# Reading a helical binder against a Clostridia protein, one substitution at a time

A tryptophan stands out among the target residues at this site. Large, flat and mostly nonpolar, it shares a helix with leucines, a proline and a lysine. Nearby, a second helix ends in a tyrosine and gives way to a glycine-threonine loop, and a third stretch offers another tyrosine beside an aspartate. A binder here has to satisfy greasy surface, charge and exposed backbone together.

The target is a C_GCAxxG_C_C family protein from Clostridia. The binder is an 85-residue minibinder made of helices.

Target sequence: MGKHEETQEKALNYFNSGYNCCESVVLAVCDQLGVDKELPLKIATPFGSGMSRNGSNCGALNAAFICMGMVKGRKTNEDSRDDSYLPADKVFGKFKEKYGTSCCYDITGINLRDPEEVAKKKDWMHNELCGPLVKQVTQWVMEEINKK

Starting binder sequence: SEEKARSRREIEEIARFIERRAGGDERALARIADVRRRALALVEEGGAAFLISLNRLKRLVELVVPDPAEMARGKRMVEEIIERQ

Computed backbone of the complex, before any changes:
């Protein structure tokens, strides 16, 4: 099993154990990189659930941007933004190409602030939509991180 | 397969249902055509990408169809495809 497949499974395992979609991707990538998870996890939390249950940008995609920042972000304002913008944008482009939208509400069809709708559809959304997204985005992140 | 051919016909029917109710709005018509194209392209593959394309189609029903009863009907048409997956 290649490193990309192993990391995808770690992300899915985190997701299945109760972490949100953003946290799951960030944690798996941190594990693969051997970096401390405490601060990245805290940062990732509110970017899940379509950004705090707003149904906005997909939490897995938000995690890709957090991960690109951790690896390729600027150390000072004199460094190029492109070091992180280009690989982050590639993941964004692949996401949009494959799914047609980055919006959690468009993706899931579920108002995350409606408890009845969530209760009815949570397991389906988790297993059929968001789990696959978590795995796919983790793969794209690892591909970009491992490029020269 | 017969189920996939059925799904393609249903997607075409839903797209026409939304188009007829778009009031000639060219931006809406273009968006409907794009979502239709993607959904049709994904019927064979299935999986999350296909389900997402169906949710996008359902979202277009919500955005384009102003009458509540017709909106509910359009959403049920999409849900029937989703339920067979």
């Amino acid at each position: 099993m290649g490193k990309h497949e192993e990391t995808q499974e770690k992300a899915l395992n985190y997701f299945n154990s109760g972490y949100n979609c953003c946290e799951s991707v960030v944690l798996a990538v941190c594990d693969q990189l051997g970096v401390d998870k405490e601060l990245p996890l805290k940062i990732a939390t509110p970017f899940g659930s379509g950004m705090s249950r707003n149904g906005s940008n997909c939490g897995a995609l938000n995690a890709a941007f957090i991960c690109m920042g951790m690896v390729k972000g600027r150390k000072t304002n004199e460094d190029s933004r492109d070091d992180s913008y280009l690989p982050a944008d590639k993941v964004f482009g692949k996401f949009k190409e494959k799914y047609g939208t980055s919006c959690c509400y468009d993706i899931t069809g579920i108002n995350l602030r409606d408890p009845e709708e969530v209760a009815k559809k949570k397991d389906w959304m988790h297993n059929e939509l968001c789990g696959p997204l978590v795995k796919q985005v983790t793969q794209w992140v690892m591909e970009e991180i491992n490029k020269k | 397969s017969e189920e996939k051919a059925r799904s393609r016909r249903e997607i075409e029917e839903i797209a026409r249902f939304i188009e007829r109710r778009a009031g000639g709005d060219e931006r809406a018509l273009a968006r409907i055509a794009d979502v239709r194209r993607r959904a049709l392209a994904l019927v064979e593959e299935g999986g999350a990408a296909f389900l997402i394309s169906l949710n996008r189609l359902k979202r277009l029903v919500e955005l384009v169809v102003p009458d509540p009863a017709e909106m509910a009907r359009g959403k049920r048409m999409v849900e029937e495809i989703i339920e067979r997956q």

Every structure and every outcome below is computed: each verdict is a prediction model's opinion of the interface, not a laboratory measurement.

In the starting design, helix 3 of the binder does most of the work. Its Ile52 packs against target Tyr99, Ile107 and Leu133, while Leu51 meets target Trp124 and Leu129. Binder Asn55 and Arg56 hydrogen-bond to target backbone, as does Arg38 from helix 2. Binder Ile82, on helix 4, also touches Trp124. This design is the first template. Each candidate is compared with the current template and replaces it only if it is predicted to do better.

## Position 56 and the Gly100-Thr101 loop

What happens with methionine in place of Arg56, on helix 3 of the binder?

Result: the candidate is far less likely to bind, by the model, and the template stays. Arg56 had hydrogen-bonded to the backbone of target Gly100 and packed on Gly100 and Thr101. With Met56, the model no longer settles on a placement for the binder. Methionine is nonpolar and cannot replace arginine's charge or its hydrogen bonding, which may matter in this template.

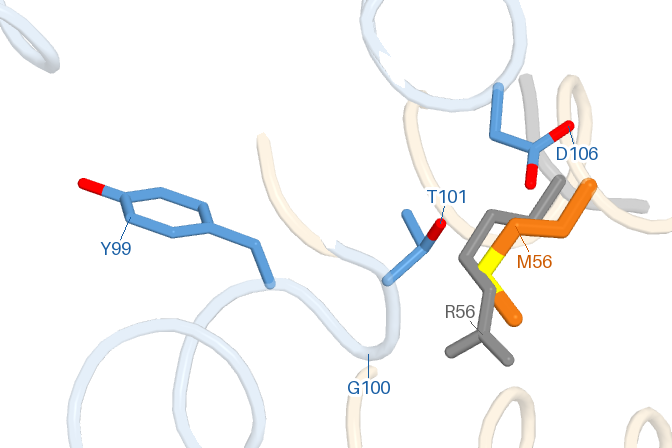
Methionine in place of Arg56, with the old side chain in gray, the new one in orange and target Tyr99, Gly100, Thr101 and Asp106 in blue. Dashes in these pictures mark polar contacts in a single prediction; the text goes by what most predictions agree on, which may be fewer bonds.

Does a polar but uncharged side chain behave differently? This candidate has glutamine in place of Arg56.

Result: the substitution is predicted to be tolerated, with essentially no change, so the template is kept. The hydrogen bond to Gly100's backbone disappears, but Gln56 packs on target Thr101 and Asp106, and binder Arg38 now packs on Gly100. Glutamine's polarity may suit this mixed surface well enough to offset the lost bond.

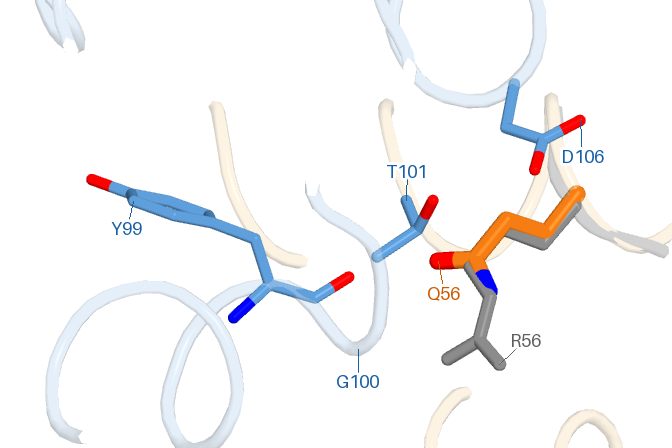
Glutamine in place of Arg56, shown with target Tyr99, Gly100, Thr101 and Asp106.

Can position 56 take an aromatic ring while its helix 3 neighbors change too? Here phenylalanine is in place of Ala49, tyrosine in place of Arg56 and glutamine in place of Glu62.

Result: the combination is predicted to be severely damaging, and the template is unchanged. Ala49 had packed on target Tyr99, and Glu62 had hydrogen-bonded to target Tyr105. The model finds no reliable arrangement for the new side chains. Two larger aromatic residues may be hard to fit, but the three substitutions cannot be separated.

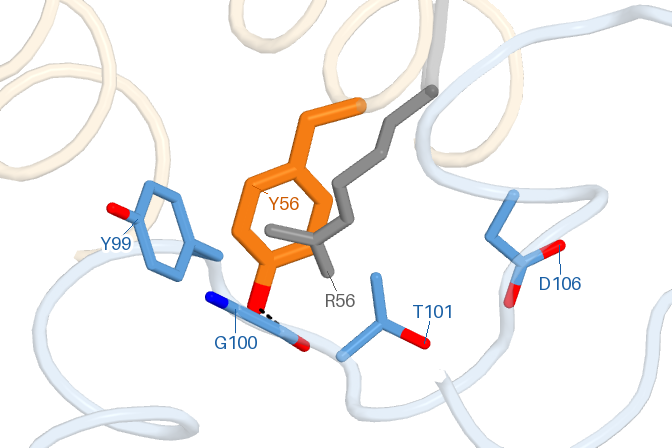
Tyrosine in place of Arg56, near target Tyr99, Gly100, Thr101 and Asp106.

What if glutamine at 56 comes with two other polar changes? The candidate carries serine in place of Asn55, glutamine in place of Arg56 and histidine in place of Glu62.

Result: the modelled interaction gets much weaker, and the template holds. Asn55 had hydrogen-bonded to the backbone of target Ile107 and Thr108, and Glu62 to Tyr105; neither contact can be read with confidence now. Because glutamine alone was neutral in this same template, suspicion falls on Ser55, His62 or their combination. Serine's shorter side chain may not reach as asparagine's did.

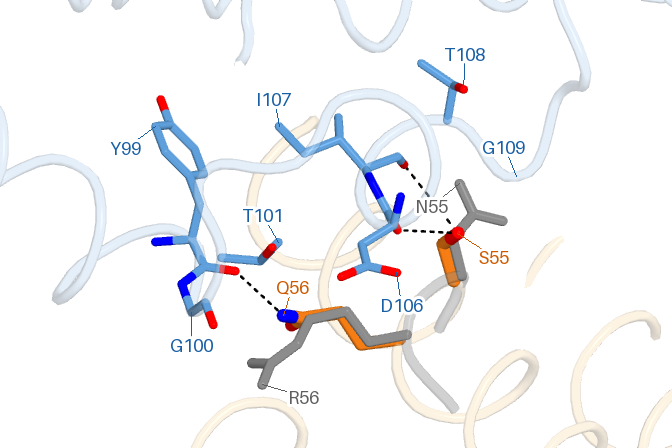
Serine in place of Asn55 and glutamine in place of Arg56, with target Tyr99, Gly100, Thr101, Asp106, Ile107, Thr108 and Gly109.

## The middle of helix 3

How does the site respond to lysine in place of Ile52?

Result: this single substitution is predicted to be severely harmful, and the template remains. Binder Ile52 had packed against target Tyr99, Ile107 and Leu133, a largely nonpolar group. With Lys52 the predicted placement becomes unreliable. Lysine's positive charge is probably costly to bury among such neighbors.

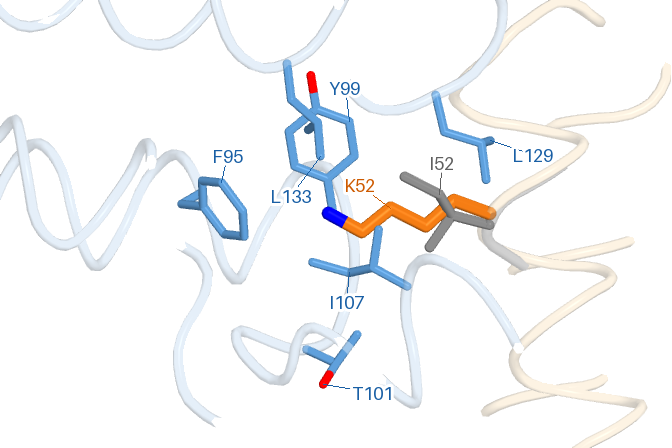
Lysine in place of Ile52, laid onto the earlier design's pose, with target Phe95, Tyr99, Thr101, Ile107, Leu129 and Leu133.

Can a shorter amide serve at position 56? The candidate has asparagine in place of Arg56.

Result: predicted binding is about level with the template, which is therefore retained. Asn56 hydrogen-bonds to the backbone of target Tyr99 instead of Gly100. Binder Arg38 gains packing on Gly100 but loses its hydrogen bond to Lys98's backbone, and binder Ala49 no longer packs on Tyr99. These gains and losses may roughly cancel; like glutamine, asparagine keeps the position polar.

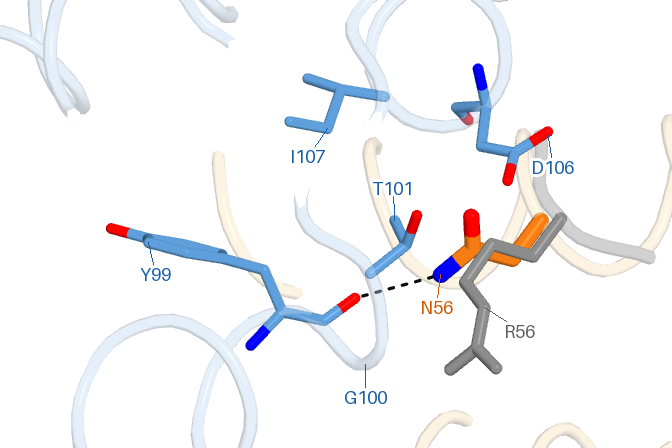
Asparagine in place of Arg56, with target Tyr99, Gly100, Thr101, Asp106 and Ile107.

Does keeping the positive charge at 56 help when a neighbor shrinks? This candidate pairs alanine in place of Leu51 with lysine in place of Arg56.

Result: the pair is far less likely to bind, by the model, and is not carried forward. Leu51 had packed on target Trp124 and Leu129, and Arg56 had held the Gly100 loop; the model offers no dependable replacement for either set of contacts. Alanine gives up much of leucine's nonpolar surface, a plausible cost, though lysine's share is unknown.

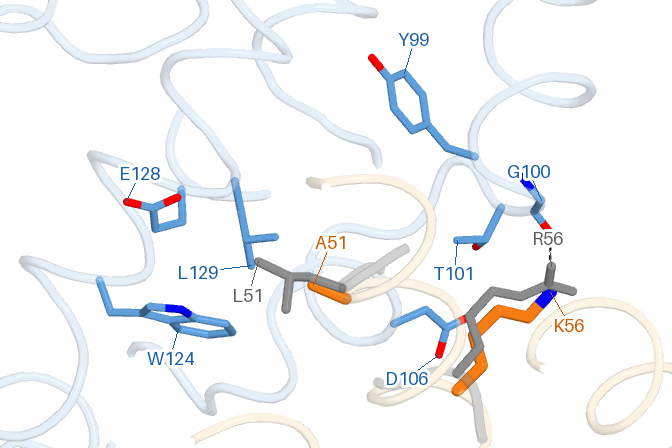
Lysine in place of Arg56 and alanine in place of Leu51, with target Tyr99, Gly100, Thr101, Asp106, Trp124, Glu128 and Leu129.

Can three adjacent positions be reshaped together? Tyrosine is in place of Ala49, threonine in place of Leu51 and valine in place of Ile52.

Result: the trio is predicted to diminish binding severely, leaving the template as it was. All three original residues had packed on the target: Ala49 on Tyr99, Leu51 on Trp124 and Leu129, and Ile52 on Tyr99, Ile107 and Leu133. The candidate has no trustworthy placement. Threonine is smaller and more polar than leucine, which may weaken the greasy contact, but no single change can be blamed.

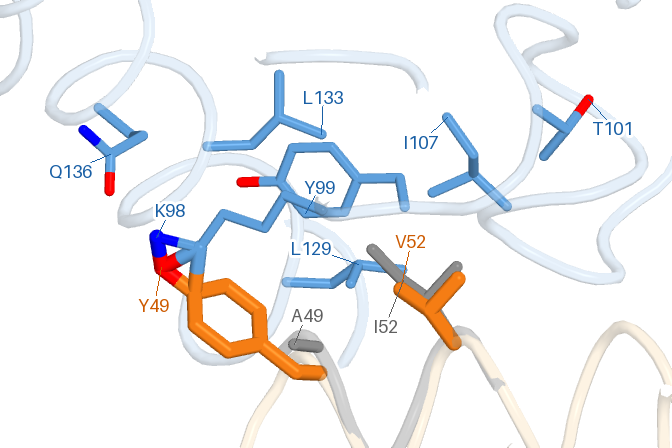
Valine in place of Ile52 and tyrosine in place of Ala49, with target Lys98, Tyr99, Thr101, Ile107, Leu129, Leu133 and Gln136.

## Toward Tyr105 and the Ile107-Thr108 backbone

What does a nonpolar residue do at the Tyr105 end of helix 3? The candidate has isoleucine in place of Glu62.

Result: the substitution is predicted to be harmful, and the template stays in place. Glu62 had hydrogen-bonded to target Tyr105, whereas Ile62 makes no lasting contact with the target. Isoleucine cannot form that side-chain hydrogen bond, which may explain part of the drop.

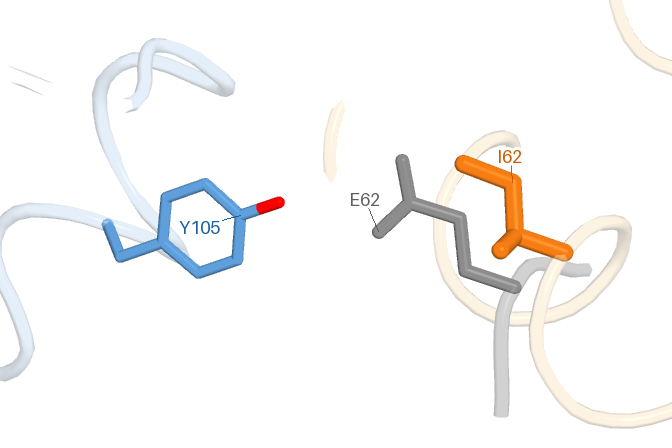
Isoleucine in place of Glu62, beside target Tyr105.

Can position 55 carry a ring if its neighbor is trimmed? Valine is in place of Ile52 and tyrosine in place of Asn55.

Result: the modelled interaction becomes far weaker, so the template is kept. Asn55's hydrogen bonds to the backbone of target Ile107 and Thr108 are no longer confidently predicted, nor is the packing at position 52. Tyrosine is much bulkier than asparagine and may not fit the same space, but valine's contribution cannot be isolated.

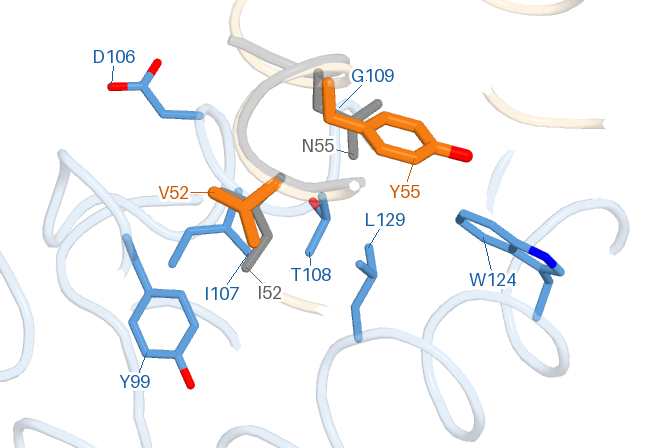
Tyrosine in place of Asn55 and valine in place of Ile52, with target Tyr99, Asp106, Ile107, Thr108, Gly109, Trp124 and Leu129.

## The start of helix 3 and residues behind the contacts

What if the first contacts of helix 3 change together, with valine in place of Ala48 and glutamate in place of Ala49?

Result: the pair is predicted to be advantageous and becomes the new template. Val48 still packs on target Pro132, as Ala48 did. Glu49 keeps the contact with Tyr99 and adds packing and a salt bridge with target Lys98. Opposite charges offer a likely reason for the gain, though the separate effect of valine is untested.

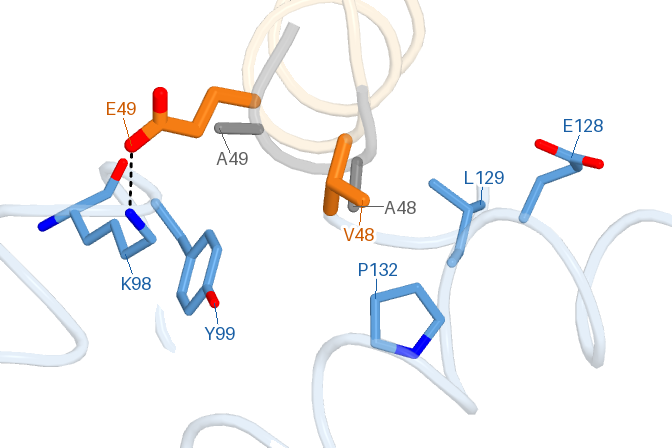
Valine in place of Ala48 and glutamate in place of Ala49, with target Lys98, Tyr99, Glu128, Leu129 and Pro132.

Can a residue that does not touch the target matter? The candidate has glycine in place of Val61 on helix 3.

Result: it is more likely to bind, by the model, and takes over as the template. Neither Val61 nor Gly61 has a steady target contact, and binder Glu62 even loses its hydrogen bond to Tyr105. The contacts therefore do not explain the improvement. They do suggest that the Glu62 bond is not indispensable.

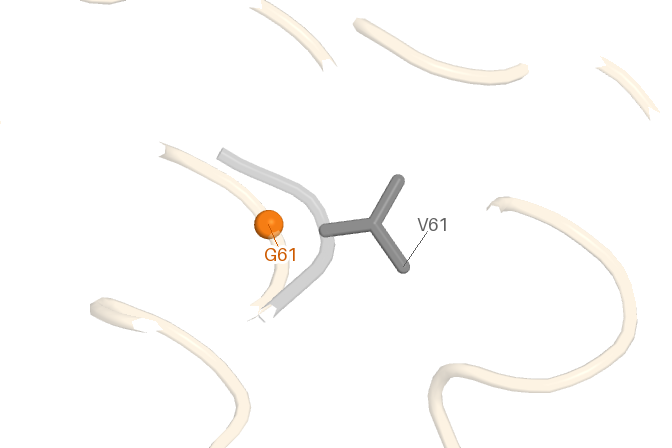
Glycine in place of Val61, with no target residue close enough to be drawn.

How does methionine at 56 fare in this changed setting? It is in place of Arg56, alongside leucine in place of Phe17 on helix 1 and glycine in place of Ala41 on helix 2.

Result: the trio is predicted to boost binding, and it becomes the template. Met56 keeps the packing on target Gly100, Thr101 and Asp106 but gives up the hydrogen bond to Gly100's backbone; binder Arg38 now packs on Gly100 as well. Positions 17 and 41 do not touch the target before or after. Methionine was severely damaging alone in the starting design, so its effect may depend on the surrounding sequence. Credit cannot be divided among the three.

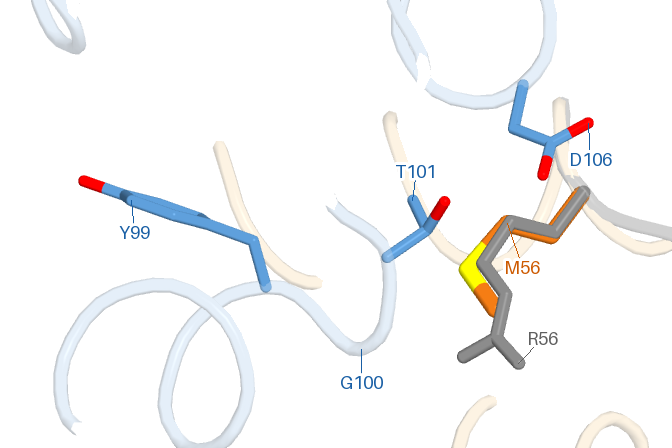
Methionine in place of Arg56, with target Tyr99, Gly100, Thr101 and Asp106.

## Both edges: Tyr105 and the Lys98 backbone

Would two aromatic residues suit the surface near target Tyr105? Tyrosine is in place of Arg59 and phenylalanine in place of Glu62.

Result: the pair is predicted to be severely damaging, and the template is not replaced. Tyr59 packs on target Tyr105 and Asp106, more than Arg59 did, while Phe62 finds no steady partner where Glu62 had only a marginal contact. Binder Val48 also gains packing on Tyr99. The listed contacts do not account for so large a loss.

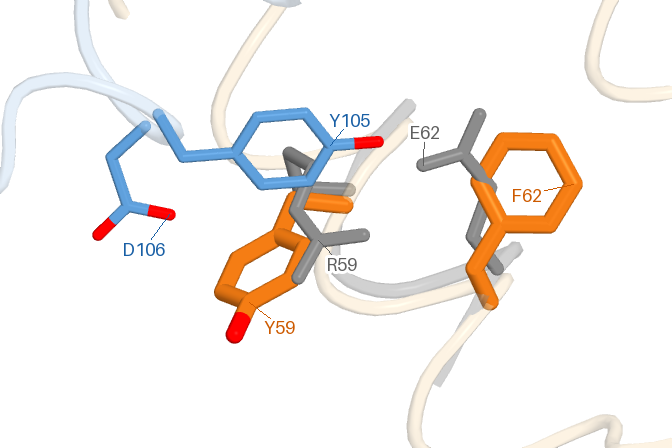
Tyrosine in place of Arg59 and phenylalanine in place of Glu62, with target Tyr105 and Asp106.

Is histidine a workable stand-in for Arg38, on helix 2 of the binder?

Result: the candidate is less likely to bind, by the model, so the template continues unchanged. Arg38 had hydrogen-bonded to the backbone of target Glu97 and Lys98 and packed on Gly100. His38 makes only marginal contact with Tyr99 and Gly100. Its shorter side chain probably cannot cover the same ground.

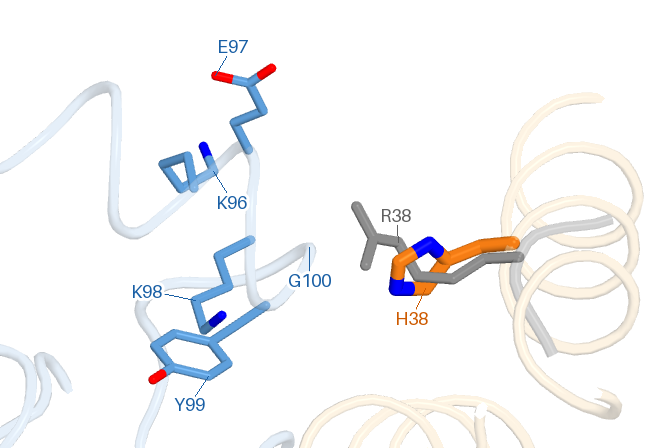
Histidine in place of Arg38, with target Lys96, Glu97, Lys98, Tyr99 and Gly100.

## The nonpolar core and its surroundings

Can position 52 take the largest side chain of all? Tryptophan is in place of Ile52, with aspartate in place of Glu79 on helix 4.

Result: the modelled interaction is much weaker, and the template stands. Ile52 had packed on target Tyr99 and Ile107, and Glu79 had formed a salt bridge with target Lys121. The model cannot place this candidate convincingly. Tryptophan's bulk may be too much for the space isoleucine filled, but aspartate, shorter than glutamate, could also contribute.

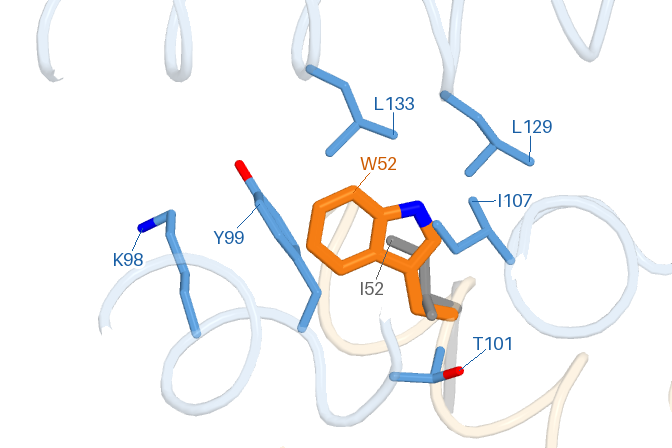
Tryptophan in place of Ile52, laid onto the earlier design's pose, with target Lys98, Tyr99, Thr101, Ile107, Leu129 and Leu133.

What does a long, charged residue do beside Pro132? The candidate has arginine in place of Val48.

Result: the substitution is predicted to be severely harmful and is set aside. Arg48 gains a hydrogen bond to the backbone of target Glu128 and packs on Leu129 and Pro132, and binder Arg31 forms a salt bridge with Asp106. Yet binder Leu51 loses Leu129, and binder Ile82 loses Trp124. Arginine's size and charge may disturb the nonpolar packing by more than the new polar contacts repay.

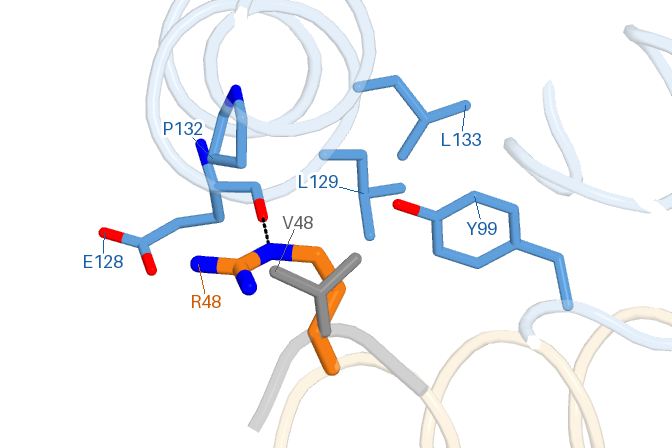
Arginine in place of Val48, with target Tyr99, Glu128, Leu129, Pro132 and Leu133.

Does going back to a smaller residue at 48 work in the current template? Alanine is in place of Val48, with phenylalanine in place of Leu17 and arginine in place of Met77 on helix 4.

Result: the trio is predicted to diminish binding, and the template is retained. Ala48 still packs on target Pro132, and positions 17 and 77 have no steady target contact in either version. Binder Arg59 gains a salt bridge with Asp106 and Glu62 regains its hydrogen bond to Tyr105, so the contacts do not explain the decline.

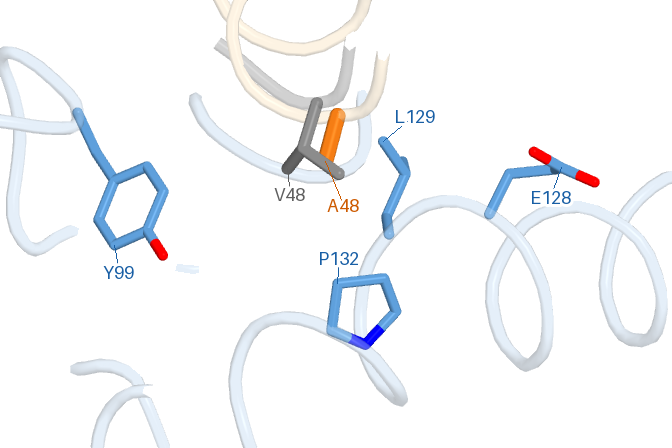
Alanine in place of Val48, with target Tyr99, Glu128, Leu129 and Pro132.

## The best design and what this target wants

The overall best is the template formed when Leu17, Gly41 and Met56 joined Val48, Glu49 and Gly61. By the model, it is far more likely to bind than the starting design.

Best binder sequence: SEEKARSRREIEEIARLIERRAGGDERALARIADVRRRALGLVEEGGVEFLISLNMLKRLGELVVPDPAEMARGKRMVEEIIERQ

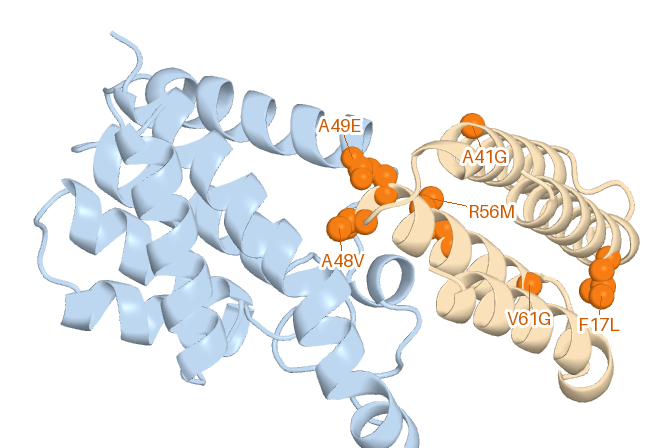
The whole complex, with the target in pale blue, the binder in pale orange and the side chains that differ from the start as orange spheres.

The predictions favor a nonpolar center on helix 3. Isoleucine at 52 suits target Tyr99 and Ile107; lysine there is severely damaging on its own, while valine and tryptophan failed only in combinations. Leucine at 51 faces Leu129, and its smaller replacements also failed only in company. At 48, a small nonpolar residue fits beside Pro132, and arginine is best avoided.

Around that center, polar groups need matching partners. Arginine at 38 is favored over histidine for reaching the Glu97 and Lys98 backbone. Asparagine at 55 serves the Ile107 and Thr108 backbone, though its replacements were never tested alone. Glutamate at 49 complements Lys98, while the aromatic residues tried there came in failed combinations.

Position 56 depends on context: glutamine and asparagine are neutral in the starting design, and methionine is harmful there but part of a favorable trio later. Near Tyr105, the predictions give no support for isoleucine at 62 or for the aromatic pair at 59 and 62. Glutamate at 79 can pair with Lys121, and Ile82 offers nonpolar contact to Trp124, but neither was tested by itself. Finally, residues away from the target deserve attention: glycine at 61 improves the prediction without touching it.